# Nanobody substitutions against NADPH-dependent 7-cyano-7-deazaguanine reductase

The target was a bacterial NADPH-dependent 7-cyano-7-deazaguanine reductase.

Target sequence: MVEAEGRRYPFASVEALTPEVLETFPFEYAGREALVEITTDEFTAVCPYSGLPDFGTLTVRYLPAGSCIELKSFKYYLTSFRNVGIYQEHAAPRILDDLVACCAPPWMEVVLDYRLRGGIHTVVTVSHGRR

Starting nanobody sequence: QVQLQESGGGLVQPGGSLRLSCAASGFTFETSKMSWVRQAPGEGREWVSSIRGGGGTAYYADSVKGRFTIARDNVKNTLYLLMDSLKSDDTAVYYCAKRAFGGPGYDEFDYWGQGTQVTVSS

Predicted starting complex, target first:
Amino acid sequence: MVEAEGRRYPFASVEALTPEVLETFPFEYAGREALVEITTDEFTAVCPYSGLPDFGTLTVRYLPAGSCIELKSFKYYLTSFRNVGIYQEHAAPRILDDLVACCAPPWMEVVLDYRLRGGIHTVVTVSHGRR
Amino acid sequence: QVQLQESGGGLVQPGGSLRLSCAASGFTFETSKMSWVRQAPGEGREWVSSIRGGGGTAYYADSVKGRFTIARDNVKNTLYLLMDSLKSDDTAVYYCAKRAFGGPGYDEFDYWGQGTQVTVSS
């Protein structure tokens, strides 16, 4: 029996994430340096301690070498986090690893800027490669 | 022009092993994400595994993790599925599949082989 004050909502493990849905398309300007920035304020995942959602603004910046991230598939991938328990500090590194595996950029940065929770503001920044 | 041809299916006992192959032509295989999908009688298609081009990060459905291994040979343009510890639940037609390039709505597979039957029976 779950009491309202002590209620813990079920959540999935990180094994429920769907990085396999990520797709790419070719960057047609070989040799051209382009900085691509993708931002969404719709990121959400579950706090493993409380079972309540975390919300944040996700920013991805990268230099494509041969492949660009296909954005519809990226939206589906991010949506796979919605019921997954993952610490604020772990979500950005996981997203970075999955995107790097997807499109092998020379450089990529992921920033998760979480909404204020309990008076505390957390921003997690991780990067791959050299700019 | 994309052509995918599966082979290597057959009848095995529970606990047995099989290796499926998929010969691919008509596209740049080495850079393409390739997938295995299966369909049991009377059921919908179930994604089994995918492997990315290049260095080949592999992904697996929960139902097959630890038992199946996807692999690719970019010289021979061939995709493999190594299936170990087979169970009766693995009985299905197995398809090699690929998404179309560059389109919205590509959350579905666009190119399919004819399939190869795997039957696991006691």

All structures and binding outcomes described here were computed, and none was measured experimentally.

## The CDR3 and CDR2 loops

The first round gave the binder aspartate in place of Arg99 and tyrosine in place of Phe109, both in CDR3. Set against the starting design, which served as the baseline, this variant was predicted to be a weaker binder and was dropped. Arg99 had formed a salt bridge with target Glu23, whereas Phe109 had no consistent contact. The variant could not be placed reliably; repulsion between aspartate and Glu23 was a plausible cause, although neither substitution was tested alone.

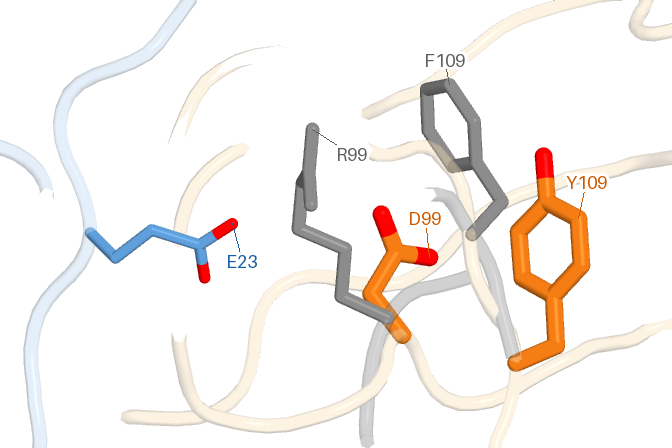
Aspartate in place of Arg99 and tyrosine in place of Phe109, with target Glu23; old side chains are gray, new ones orange and target residues blue. The close-ups each come from a single predicted structure, whose polar contacts are dashed; the description keeps to bonds found in a majority of the models.

The second round put proline in place of Tyr59 in CDR2 and phenylalanine in place of Tyr106 in CDR3. In the predictions, this variant bound less strongly than the baseline and was set aside. Tyr59 had rested against target Pro19 and Glu20, while Tyr106 only grazed target Val21. No dependable complex emerged, perhaps because proline removed the aromatic surface and constrained the backbone.

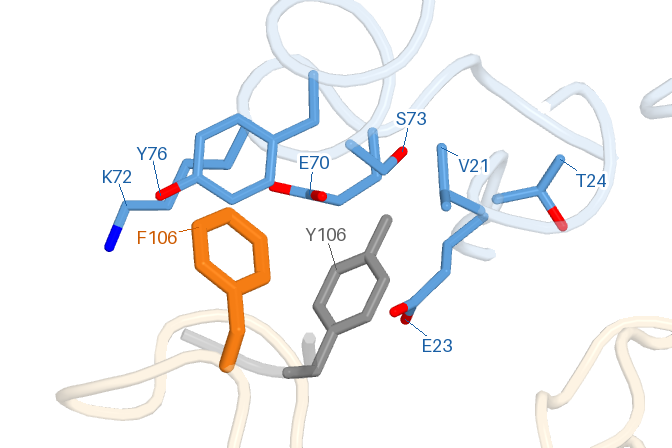
Phenylalanine in place of Tyr106, with target residues including Val21, Glu70 and Tyr76.

In the third round, threonine in place of Gly55 in CDR2 raised predicted binding and entered the baseline. Glycine had made no lasting contact, but threonine lay against Ala101, in a target helix, and hydrogen-bonded to its backbone. Binder Thr57 also gained a hydrogen bond to that backbone. A small side chain offering both a hydroxyl and a methyl group apparently suited this site.

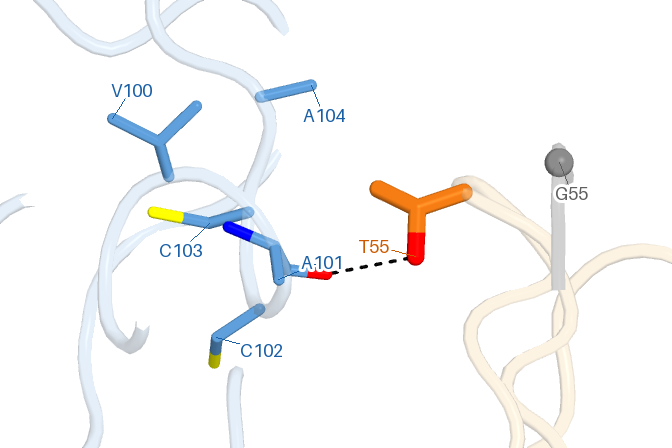
Threonine in place of Gly55, with target residues Val100 to Ala104.

The fourth round introduced serine in place of Gly103 and alanine in place of Pro104 in CDR3. The variant was computed to be about equivalent to the baseline, which was retained. Binder position 103 had no stable contact before or after, and position 104 still only brushed target Lys72.

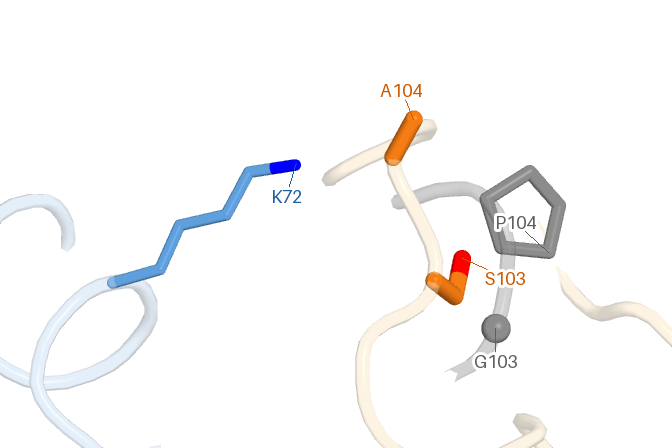
Serine in place of Gly103 and alanine in place of Pro104, with target Lys72.

## CDR1 and the flanks of CDR2

The fifth round combined tyrosine in place of Ser32 in CDR1 with histidine in place of Arg52 in CDR2. As modelled, the variant bound more strongly than the baseline and replaced it. Unlike serine, Tyr32 reached target Pro26, a favorable kind of partner for an aromatic ring. His52 kept arginine's packing against target Leu22 and Cys102 but lost its hydrogen bonds to the target backbone at Pro19 and Leu22.

The binder also shifted. Its Thr31 gained a backbone hydrogen bond to target Thr24 and contact with Pro26, and its Thr55 met target Cys103. Target Glu15 lost both a salt bridge with binder Lys65 and an unfavorable proximity to binder Asp62, while binder Phe101 left target Phe25. The gain could not be assigned to either substitution alone.

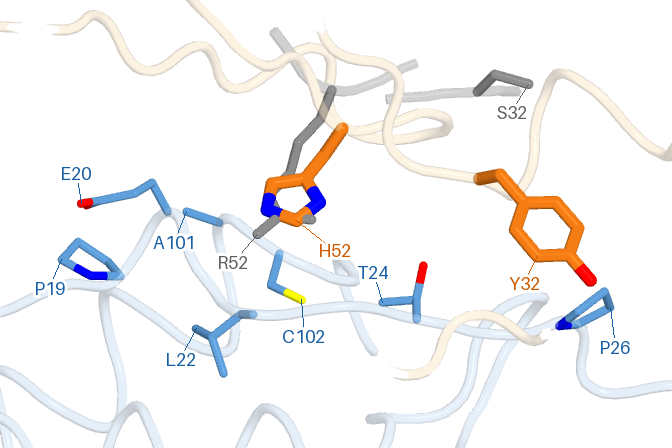
Tyrosine in place of Ser32 and histidine in place of Arg52, with target residues including Leu22, Pro26 and Cys102.

In the sixth round, histidine in place of Tyr59 and isoleucine in place of Gly103 sharply lowered predicted binding and were discarded. His59 still met target Pro19 and Glu20, and Ile103, like glycine, found no regular partner. Binder Thr55 lost its packing against target Cys103 and Ala104, and binder Thr57 its hydrogen bond to target Ala101. These losses may have outweighed a new backbone hydrogen bond from Thr55 to Ala101 and the return of binder Phe101 to target Phe25.

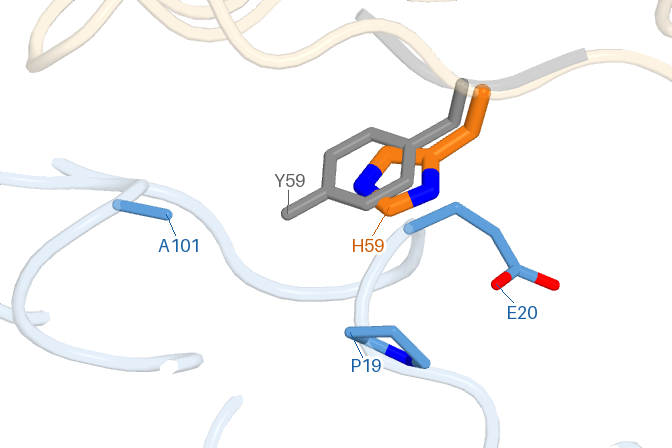
Histidine in place of Tyr59, with target Pro19, Glu20 and Ala101.

The seventh round placed alanine in place of Thr31 in CDR1. Compared with the baseline, this variant was a stronger predicted binder and was carried forward. Alanine preserved the backbone hydrogen bond to target Thr24 and the packing against Pro26. Threonine's hydroxyl thus appeared dispensable, but the unchanged contacts did not explain the gain.

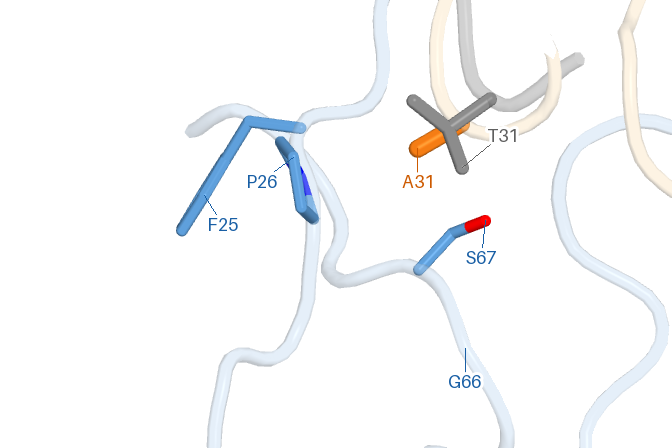
Alanine in place of Thr31, with target Phe25, Pro26, Gly66 and Ser67.

With arginine in place of Tyr59, the eighth round's variant was expected to bind far less strongly than the baseline and was rejected. Its position on the target was uncertain. Although target Glu20 offered an opposite charge, a flexible arginine probably could not reproduce the fit of tyrosine against Pro19 and Glu20.

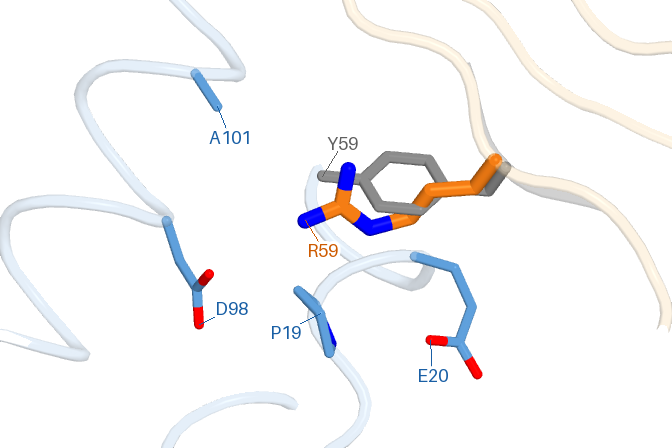
Arginine in place of Tyr59, with target Pro19, Glu20, Asp98 and Ala101.

## The middle of CDR3 and the CDR2 turn

In the ninth round, serine in place of Gly102 and tyrosine in place of Phe109 lowered computed binding, so the baseline stood. The backbone of Gly102 had hydrogen-bonded to Glu70 in a target loop, and serine lost this bond. Binder position 109 remained without a consistent contact.

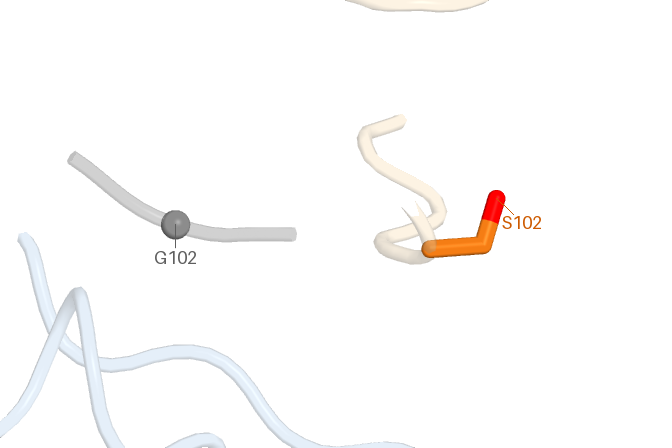
Serine in place of Gly102, with the old binder overlaid on the new pose and no target residue near enough to draw.

The tenth round paired serine in place of Gly102 with serine in place of Gly103. Against the baseline, this variant was a weaker binder in the predictions and was not kept. The bond to target Glu70 vanished again, and binder position 103 exchanged faint contacts with target Val21 and Tyr76 for a faint one with Lys72. Gly102 may have allowed a backbone conformation that serine disfavored, though it was never changed alone.

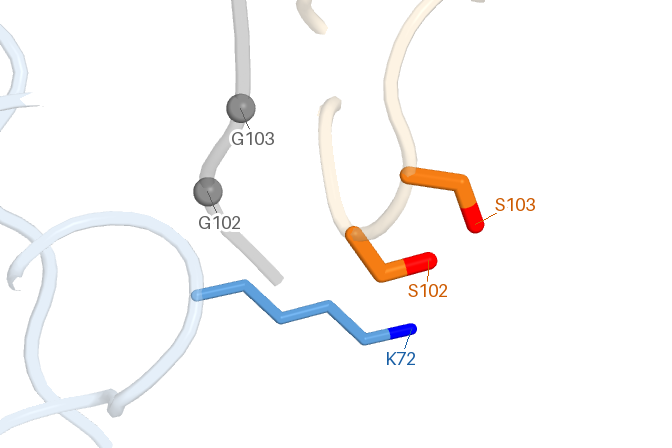
Serines in place of Gly102 and Gly103, with target Lys72 and the old binder overlaid on the new pose.

The eleventh round brought valine in place of Thr57 in CDR2 and glycine in place of Ala100 in CDR3. The modelled variant bound more strongly and became the baseline. Valine, similar in shape to threonine but nonpolar, stayed against target Ala101 without the hydrogen bond. Binder position 100 remained in marginal contact with target Glu70. Easier burial of valine or a freer CDR3 might have helped, but no new contact accounted for the result.

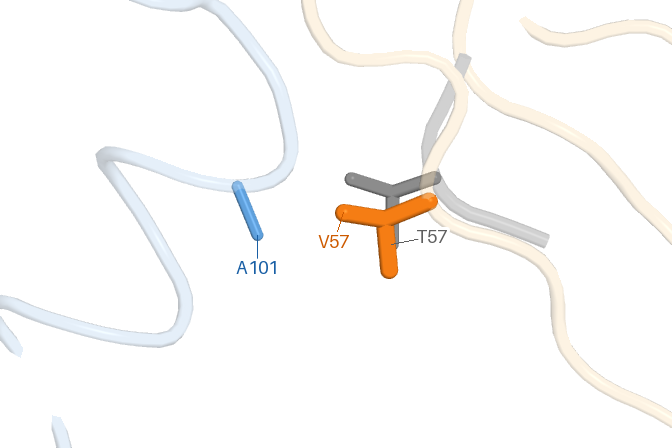
Valine in place of Thr57, with target Ala101.

## Around the target segment from Pro19 to Pro26

In the twelfth round, phenylalanine in place of binder Tyr32 and lysine in place of Gly54 in CDR2 greatly lowered predicted binding, and neither was kept. Tyr32 had lain against target Phe25 and Pro26, whereas phenylalanine retained only Pro26. Lys54 skimmed target Ala65, Gly66 and Ser67, where glycine had made no firm contact. Binder Phe101 moved from target Glu70 to Phe25, and binder Arg99 regained its salt bridge with target Glu23. Either the missing hydroxyl or the loss of a flexible glycine could have been responsible.

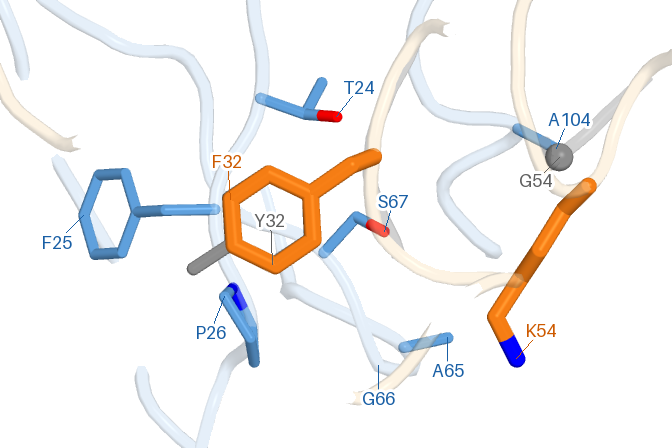
Phenylalanine in place of Tyr32 and lysine in place of Gly54, with target residues including Phe25, Pro26 and Ala65 to Ser67.

The thirteenth round tested arginine in place of Lys33 in CDR1. Set against the baseline, this variant was predicted to be a far weaker binder and was dropped. Lysine had hydrogen-bonded to the target backbone at Glu20 and Leu22 while forming a salt bridge with Glu23. Arginine yielded no reliable binding arrangement despite its equal charge, suggesting that its broad guanidinium group did not fit where the compact amine had.

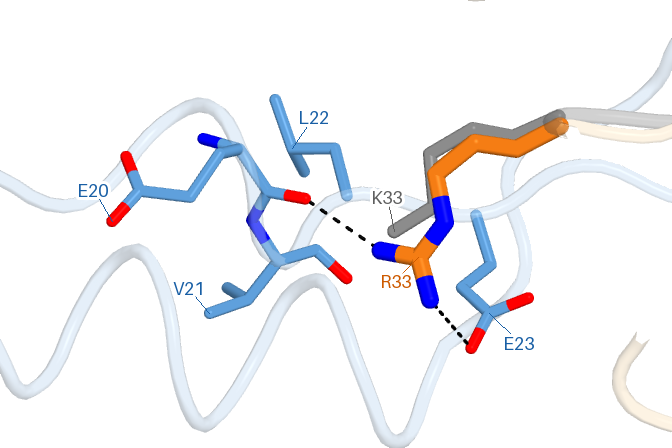
Arginine in place of Lys33, with target residues Glu20 to Glu23.

The fourteenth round put tryptophan in place of Tyr59. In the calculations, this variant bound much less strongly than the baseline, which stayed unchanged. Tryptophan still covered target Pro19 and Glu20, and binder Thr55 gained a backbone hydrogen bond with target Ala101. However, the binder's framework Trp47 lost target Glu20, its Thr55 lost target Ala104, and its Gly102 lost the bond to target Glu70. The larger ring may have unsettled the fit across the interface.

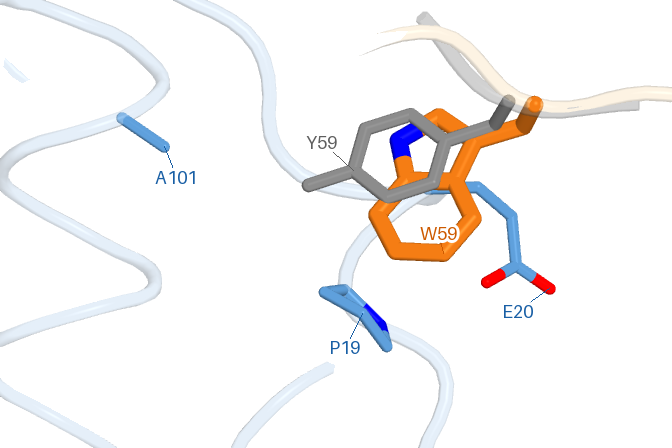
Tryptophan in place of Tyr59, with target Pro19, Glu20 and Ala101.

In the fifteenth round, phenylalanine in place of Thr28 in CDR1 and proline in place of Gly102 steeply lowered modelled binding and were rejected. Phe28 turned a glancing contact with target Pro26 into packing, and binder Arg99 recovered its salt bridge with target Glu23. Proline, which has a restricted backbone and no amide hydrogen, lost the bond to target Glu70. Binder Tyr32 and Pro104 also parted from target Phe25 and Tyr76, respectively, and these losses presumably dominated.

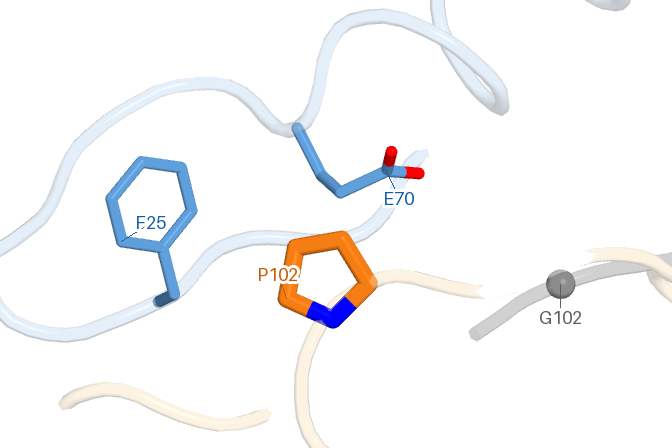
Proline in place of Gly102, with target Phe25 and Glu70 and the old binder overlaid on the new pose.

The sixteenth round introduced aspartate in place of Ala31 and glycine in place of Thr55. Relative to the baseline, this variant was a far weaker predicted binder and was discarded. No trustworthy complex was obtained. Glycine removed the side chain that had engaged target Ala101 and Ala104, reversing an earlier gain, while aspartate may have put a charge unfavorably close to target Pro26.

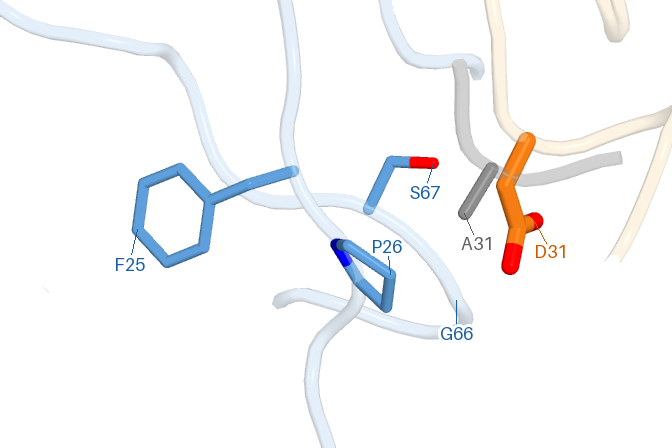
Aspartate in place of Ala31, with target Phe25, Pro26, Gly66 and Ser67.

## The interface as a whole

The best design was the baseline established in the eleventh round, predicted to bind far more strongly than the starting nanobody. Its new residues were Ala31, Tyr32, His52, Thr55, Val57 and Gly100.

Final nanobody sequence: QVQLQESGGGLVQPGGSLRLSCAASGFTFEAYKMSWVRQAPGEGREWVSSIHGGTGVAYYADSVKGRFTIARDNVKNTLYLLMDSLKSDDTAVYYCAKRGFGGPGYDEFDYWGQGTQVTVSS

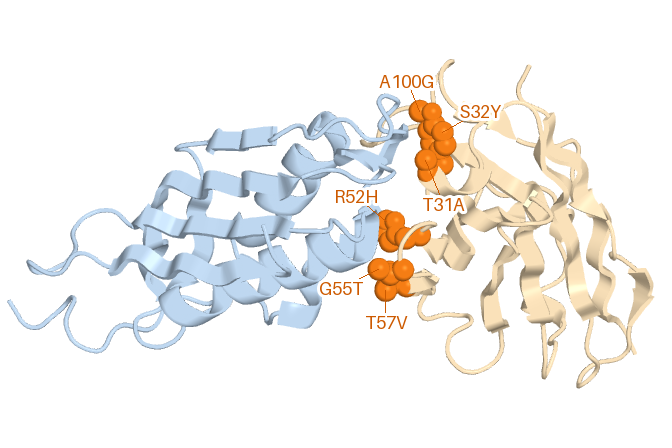
The final complex, with the target pale blue, the binder pale orange and side chains differing from the start as orange spheres.

The predictions favored a binder closely fitted to the target segment from Pro19 to Pro26. On the binder, this meant lysine at 33 for target Glu23 and the nearby backbone, and tyrosine at 59 for target Pro19 and Glu20, supported by binder Trp47 and Arg99. A small alanine at 31 and an aromatic tyrosine at 32 met target Pro26. Around target Ala101 and Cys102, the favored CDR2 carried a hydrogen-bonding threonine at 55, along with histidine at 52 and nonpolar valine at 57, each adopted as half of a pair. In CDR3, Phe101 and the backbone of Gly102 engaged target Glu70, while Pro104 met target Tyr76.

The predictions most directly disfavored arginine at binder position 33 and arginine or tryptophan at 59, so conserving charge or aromaticity was not enough. Paired substitutions also argued, less directly, against replacing Gly102, putting proline or histidine at 59, or introducing aspartate at 31 or 99.